Scientist: Our target is the Mor transcription activator domain-containing protein from Methyloversatilis. The site mixes aromatic and other greasy side chains with charged ones, across helices, strands and a loop. How does a nanobody cover the former while accommodating the latter?

The target sequence is: MKEIAAVIGLPACLELVSRWGGRDLYVPETIDRMHPIAFAIGFESAQKLSGEFPSCILSLPIERNATIDLRNELIFKEWKDGASVLRLSHRWGLTRPGIDAVLAKMKEREADARLRSSKPPNDERYPG

The starting nanobody is: QVQLQESGGGLVQAGGSLRLSCAASEHTGKNSSYGWFRQAPGKEREFVAAIYVRNDPTYYADSVKGRFTISRDNAKRTQYLQMSSLKPEDTAVYYCAAYILSLGGSQYKFYRYWGQGTQVTVSS

Here is the predicted structure of the unmutated complex.
């Protein structure tokens, strides 16, 4: 999902999901102007897609899951910018435990993406 | 297994009009696109126009924009290319084409099909 959005942008990525979500989509090596993908996301974006993923099968999430991923990214960004759990709960229509679960998931995902080398923000030099 | 059959080609004077038709042997579904390509003598086949079944958005080559109109009649399984203000440069064999979704499993793959072509000749 993120890799696709990095190539064609989030709006085009969501359009693919809206049309063919929950399916495996074959991307040919070249896409011409009449290809259904070009109608979905525009010819220029379709060419970028085939250029990056030639002869590939893309596993598209169902639309609900793609929307949830976007929501969670925005919640995490607002939290990093200083929003409280209570404010986020009100703004996004989730319970406070729901917001806490989203933040925990996103913190874990961020930690995995860094692989490491980052020192813990905590000062326990030797954690015992 | 889908077959495409063009009709409506012929000889017409410059400035005239012609309507091409392309009939499909069976319904192709909402994830289909239809279009026209043309090939003049000694030239490569080039895109002319296309229409997508879902909501009927269209694309046109710059050389025909404003002069040609692609449309569909779903009940007749037929698409049309209305050609107006024809020029000698429009002389070519016109090929109907379609992209049709494979109906197997969870994998979506689009296959392209061609018609046999119809000659359009525009005299000066």
């Amino acid at each position: 999902m993120k890799e696709i959005a990095a190539v064609i942008g989030l709006p085009a990525c969501l359009e693919l999901v809206s049309r063919w979500g929950g399916r495996d989509l074959y991307v040919p090596e070249t896409i011409d102007r009449m290809h259904p993908i070009a109608f979905a996301i525009g010819f220029e974006s379709a060419q970028k897609l085939s250029g990056e993923f030639p002869s590939c099968i893309l596993s598209l999430p169902i639309e609900r899951n793609a929307t949830i991923d976007l929501r969670n990214e925005l919640i995490f960004k607002e939290w990093k910018d200083g929003a409280s759990v209570l404010r986020l709960s009100h703004r996004w229509g989730l319970t406070r435990p729901g917001i806490d679960a989203v933040l925990a998931k996103m913190k874990e995902r961020e930690a995995d993406a860094r692989l490491r080398s980052s020192k813990p923000p905590n000062d326990e030099r030797y954690p015992g | 297994q889908v077959q495409l059959q063009e009709s409506g080609g012929g000889l017409v004077q410059a400035g005239g009009s012609l309507r091409l038709s392309c009939a499909a042997s069976e319904h192709t579904g909402k994830n289909s696109s239809y279009g026209w390509f043309r090939q003049a003598p000694g030239k490569e086949r080039e895109f002319v126009a296309a229409i997508y079944v879902r909501n009927d958005p269209t694309y046109y080559a710059d050389s025909v924009k404003g002069r040609f109109t692609i449309s569909r009649d779903n009940a007749k399984r037929t698409q049309y290319l209305q050609m107006s203000s024809l020029k000698p440069e429009d002389t070519a064999v016109y090929y109907c084409a379609a992209y049709i979704l494979s109906l197997g499993g969870s994998q979506y793959k689009f296959y392209r099909y061609w018609g046999q072509g119809t000659q359009v000749t525009v005299s000066s």

Colleague: The structures are computed, and every verdict on binding is a prediction from a modeled interface, not a measurement. Numbering runs sequentially along each chain, with no antibody scheme. Each variant is built on and compared with the reference, the best design so far.

Scientist: What does the nanobody's Y99→R do, in CDR3?

Colleague: The model makes it much less likely to bind. Y99 hydrogen-bonds to target D32 and lies against M34, H35 and P36. Arginine could in principle pair with D32, but no reliable pose emerges, suggesting the ring matters.

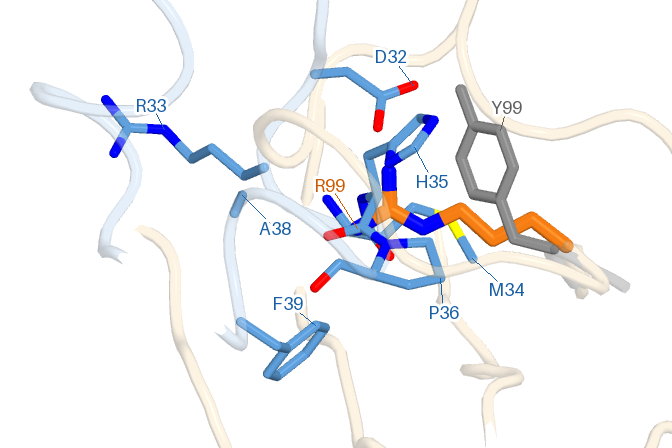
Y99→R overlaid on the reference pose near target D32, M34, H35 and P36, with the old side chain gray, the new orange and the target blue. Each close-up shows one of several predicted models, with close polar atoms joined by dashes; some don't hold up in repeat predictions, and the text doesn't count them.

Scientist: And S33→H, in CDR1?

Colleague: Binding is predicted to be less likely. Serine hydrogen-bonds to the backbone of target M34 and touches F39. Histidine trades both for contact with P36, and several CDR2 contacts shift, probably because it needs more room.

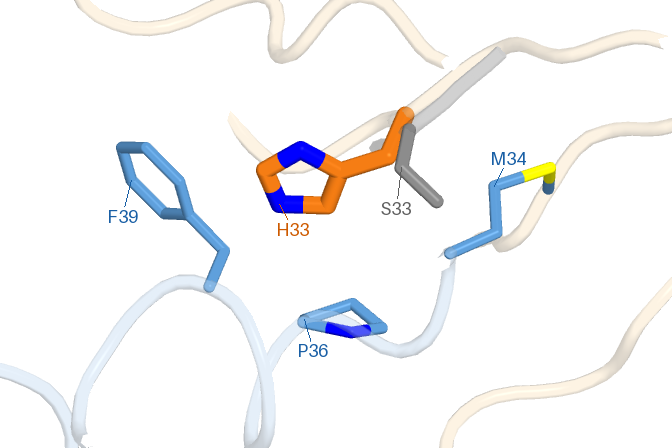
S33→H with target M34, P36 and F39.

Scientist: Y59→F in CDR2, with F110→Y in CDR3?

Colleague: That pair is far less likely to bind, by the model. Y59 lies against target R33, A38 and F39 and hydrogen-bonds to A38's backbone, while F110 meets W20, H35 and P36. One hydroxyl goes and another arrives, but without a dependable pose neither can be singled out.

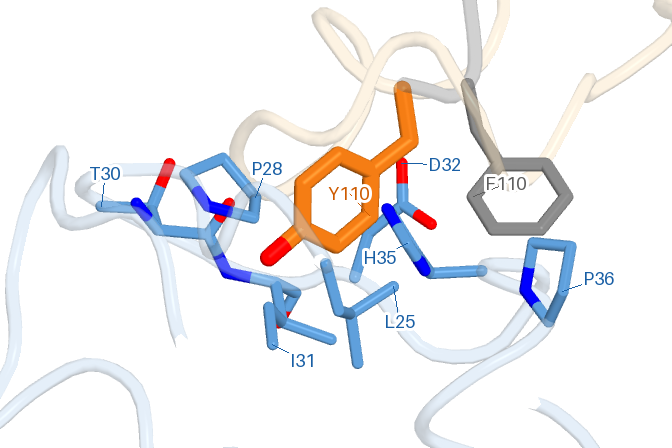
F110→Y overlaid on the reference pose near target L25, H35 and P36.

Scientist: G35→S in CDR1, with P57→L in CDR2?

Colleague: The predicted chance of binding falls sharply. G35 grazes target M34, and P57 rests on F39. Both grow, so crowding is possible, but the variant's placement is too uncertain to tell.

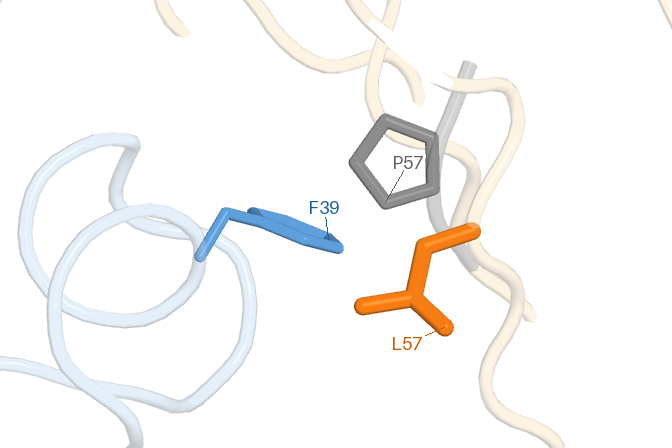
P57→L with target F39.

Scientist: What about Y99→E?

Colleague: It is much less likely to bind, by the model, and has no settled pose. Glutamate removes the ring and would put negative charge beside target D32. Since arginine fares badly too, charge alone seems an incomplete explanation.

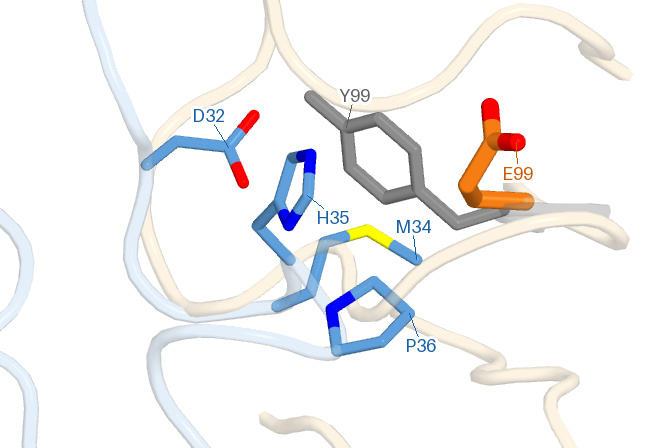
Y99→E overlaid on the reference pose near target D32, M34, H35 and P36.

Scientist: A50→Y and Y59→Q, both in CDR2?

Colleague: Modeled binding becomes far less likely, again without a trustworthy pose. Little A50 fits against target M34 and F39, where tyrosine may be too large, though Y59 loses its ring at the same time.

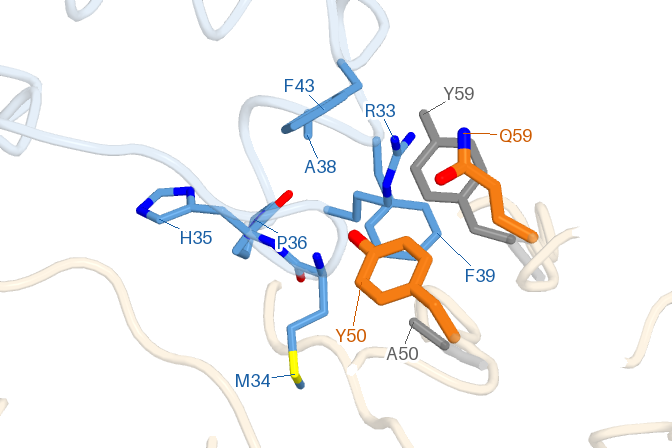
A50→Y and Y59→Q overlaid on the reference pose near target R33, M34, A38 and F39.

Scientist: R112→S, in CDR3?

Colleague: The model finds it about as likely to bind. Arginine forms a salt bridge with target D32, and serine makes no lasting contact. The bridge apparently adds little, as is common when water competes for the charges.

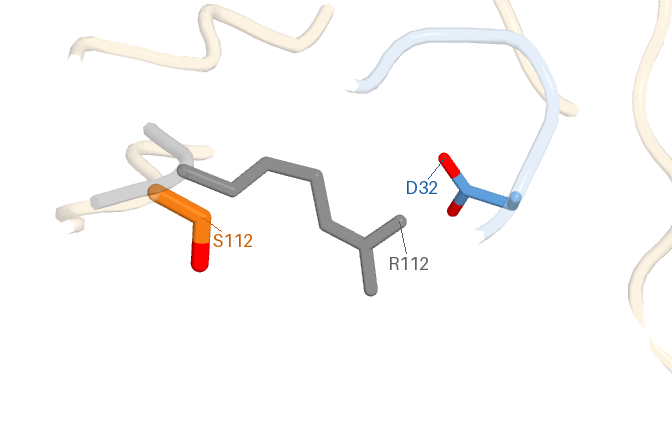
R112→S with target D32.

Scientist: K109→R, in the same loop?

Colleague: This variant is predicted to be much less likely to bind. K109 lies along target Y26. Arginine keeps the charge yet yields no credible pose, and the contacts don't explain why.

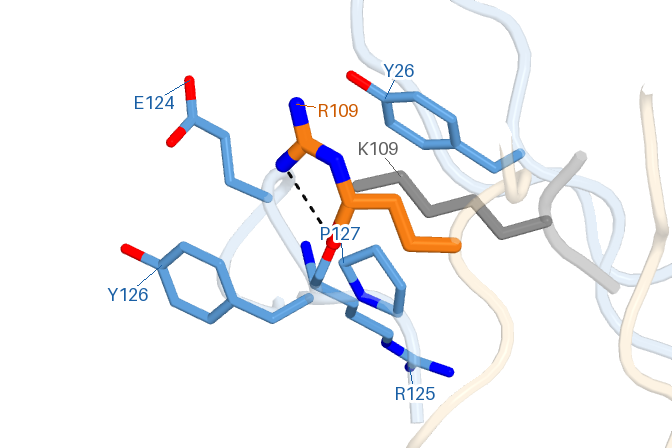
K109→R with target Y26, E124, R125, Y126 and P127.

Scientist: Q107→P, also in CDR3?

Colleague: It is more likely to bind, by the model, and becomes the reference. Glutamine touches only target D24, whereas proline also reaches Y26 and I57. Its nonpolar ring suits those two, and may steady the backbone beside nanobody Y108, which pairs with the target's strand.

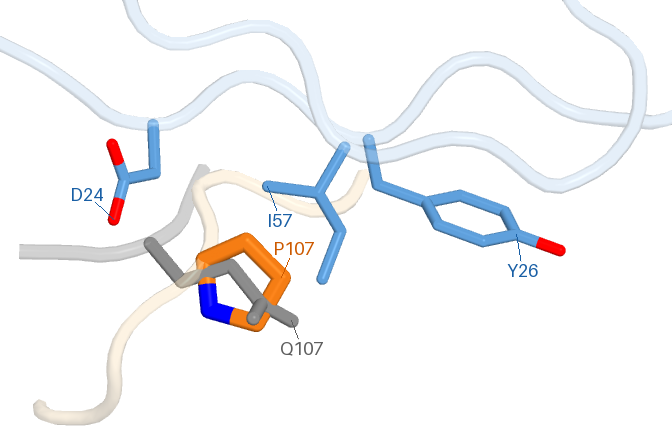
Q107→P with target D24, Y26 and I57.

Scientist: With that in place, P57→A?

Colleague: The predicted likelihood hardly moves, so P57 stays. Alanine still touches target F39, suggesting this contact doesn't need proline's ring.

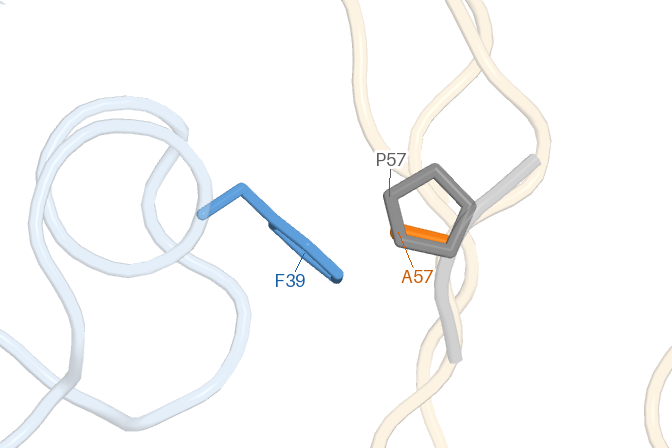
P57→A with target F39.

Scientist: Y52→F in CDR2, with Y108→Q?

Colleague: The model rates them about level with the reference, which stands. F52 keeps tyrosine's contacts with target P36 and F39. Q108 loses a hydrogen bond to target R23 but gains others to the W20 and D24 backbone, and still lies against W20, R23 and L25. Its backbone pairing with D24 and Y26 survives, and may matter more than the ring.

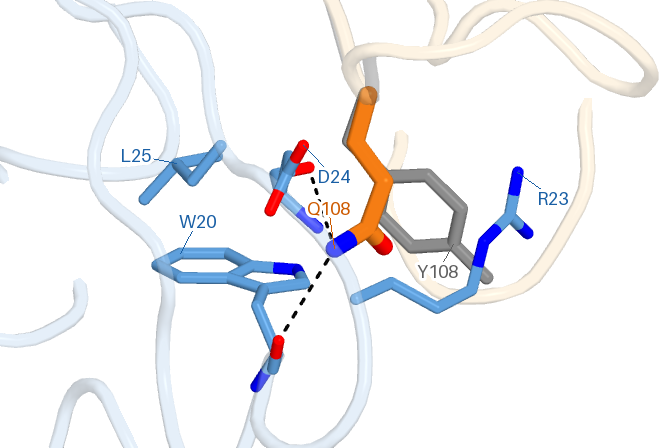
Y108→Q with target W20, R23, D24 and L25.

Scientist: Y99→F with F110→S?

Colleague: Together they are far less likely to bind, by the model. F99 keeps target M34, H35 and P36 but loses D32, and S110 makes no steady contact. Nanobody L101 picks up target W20 and P36, apparently without compensating. Either mutation could contribute.

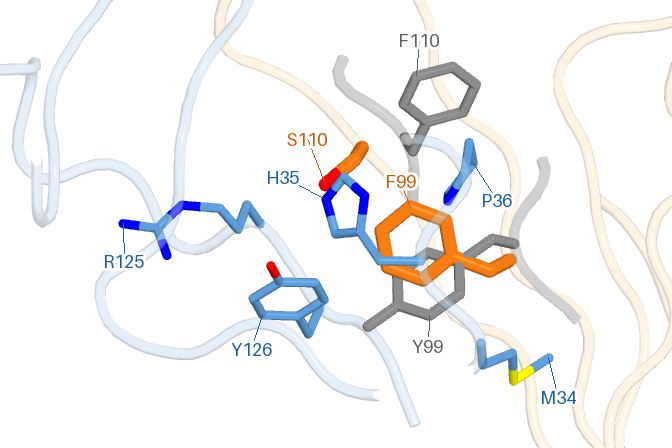
Y99→F and F110→S near target M34, H35 and P36, with the reference overlaid on the variant's pose.

Scientist: Y59→K with F110→W?

Colleague: Predicted binding becomes more likely, and both enter the reference. W110 keeps target W20, H35 and P36 and adds L25, so the larger ring plausibly fills this patch better. K59 retains only F39, and nanobody P57 eases away from that residue. Y59's hydrogen bond is evidently dispensable here, though neither mutation can take sole credit.

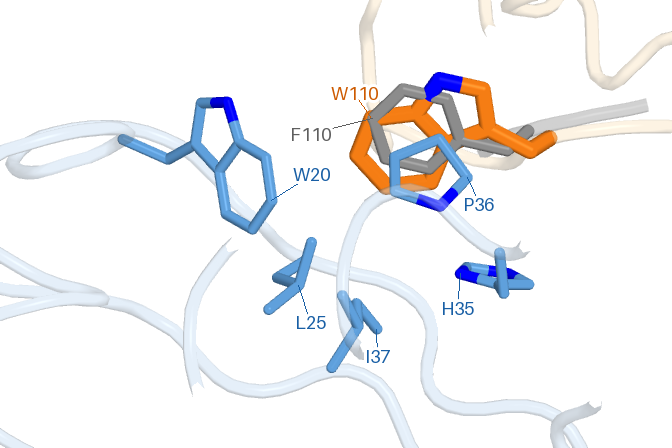
F110→W with target W20, L25, H35, P36 and I37.

Scientist: D56→G, in CDR2?

Colleague: It is about equally likely to bind in the model, and isn't kept. Neither residue holds a contact with the target, although neighboring P57 settles back onto target F39.

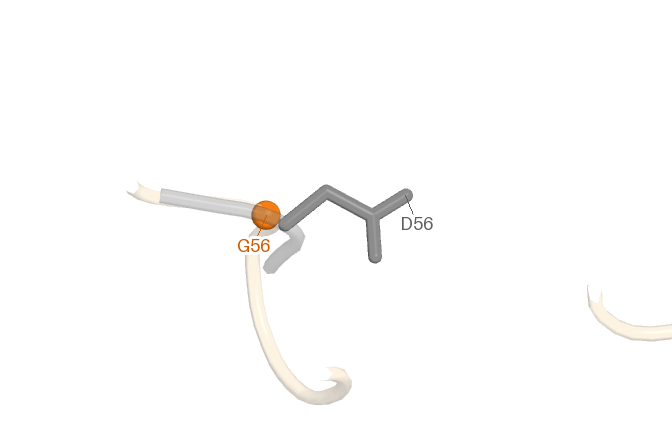
D56→G, with no target residue close enough to draw.

Scientist: Y52→D with Y99→F?

Colleague: This comes out less likely to bind, by the model. D52 gains a salt bridge with target R19 and keeps F39 but loses P36, while nanobody R54 presses against the like-charged R19. F99 again gives up target D32. The new bridge doesn't seem to repay these combined changes.

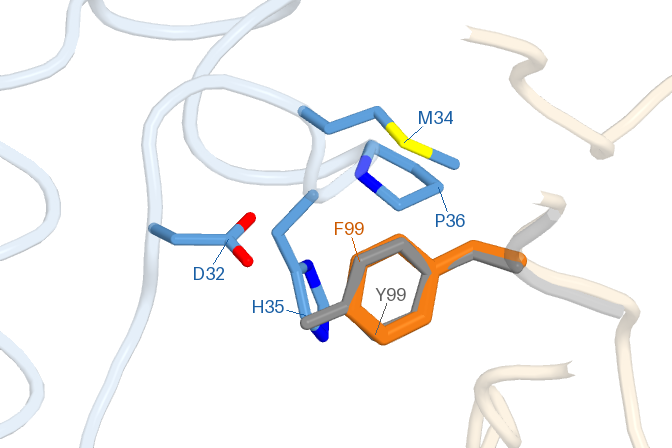
Y99→F with target D32, M34, H35 and P36.

Scientist: Y52→I with P57→L?

Colleague: The predicted odds are essentially unchanged, so the reference holds. I52 covers target P36 and F39 as tyrosine does, and L57 sits more fully on F39. Leucine's acceptance here casts suspicion on G35→S in the earlier pair, although the background differs.

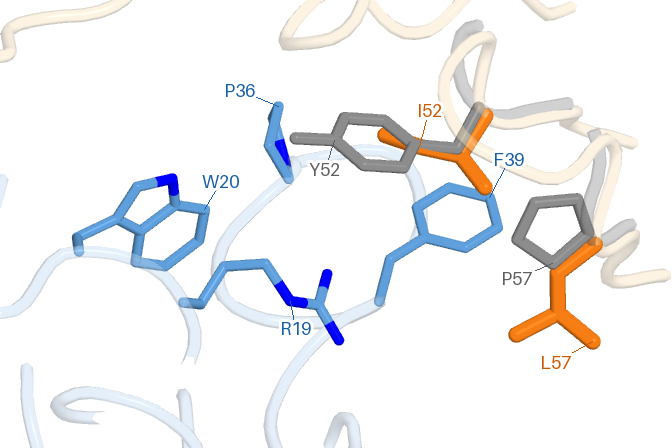
Y52→I and P57→L with target R19, W20, P36 and F39.

Scientist: And R112→L?

Colleague: Binding is neither more nor less likely, by the model, and R112 stays. Leucine only brushes target D32, which, like serine, suggests the salt bridge is optional.

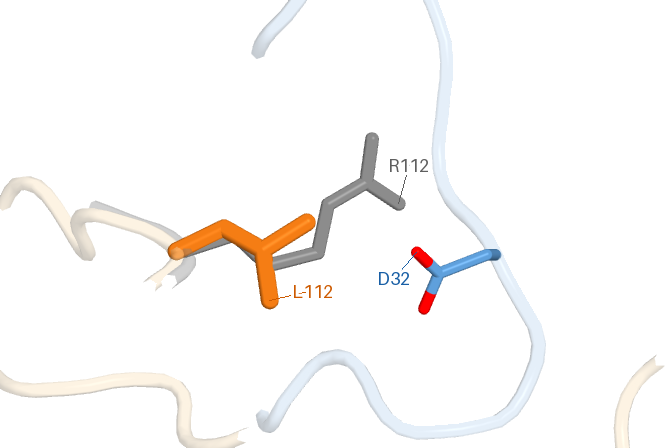
R112→L with target D32.

Scientist: Which design comes out best overall?

Colleague: The one carrying Y59→K, Q107→P and F110→W. It has a confidently modeled interface and is predicted to be much more likely to bind than the starting nanobody.

Its sequence is: QVQLQESGGGLVQAGGSLRLSCAASEHTGKNSSYGWFRQAPGKEREFVAAIYVRNDPTKYADSVKGRFTISRDNAKRTQYLQMSSLKPEDTAVYYCAAYILSLGGSPYKWYRYWGQGTQVTVSS

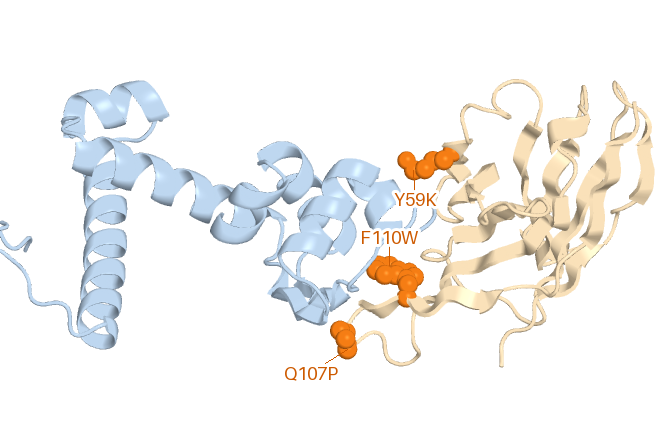
The final complex, with the target pale blue, the nanobody pale orange and side chains that differ from the start as orange spheres.

Scientist: So what does this target want from a binder?

Colleague: The predictions favor close nonpolar packing with a few well-placed hydrogen bonds. In CDR3, that means tyrosine at 99, reaching target D32 and covering M34 to P36; proline at 107, against target Y26 and I57; backbone pairing at 108; and lysine at 109. Tryptophan at 110, spanning target W20, L25, H35 and P36, is favored together with lysine at 59.

Near target M34 and F39, they favor small serine at 33 and, less certainly, glycine at 35 and alanine at 50. A hydrophobic side chain seems to suffice at 52, while 56, 57 and 112 tolerate change. They argue against charge at 99, arginine at 109, extra bulk beside target M34, and giving up ring contacts for the sake of a salt bridge.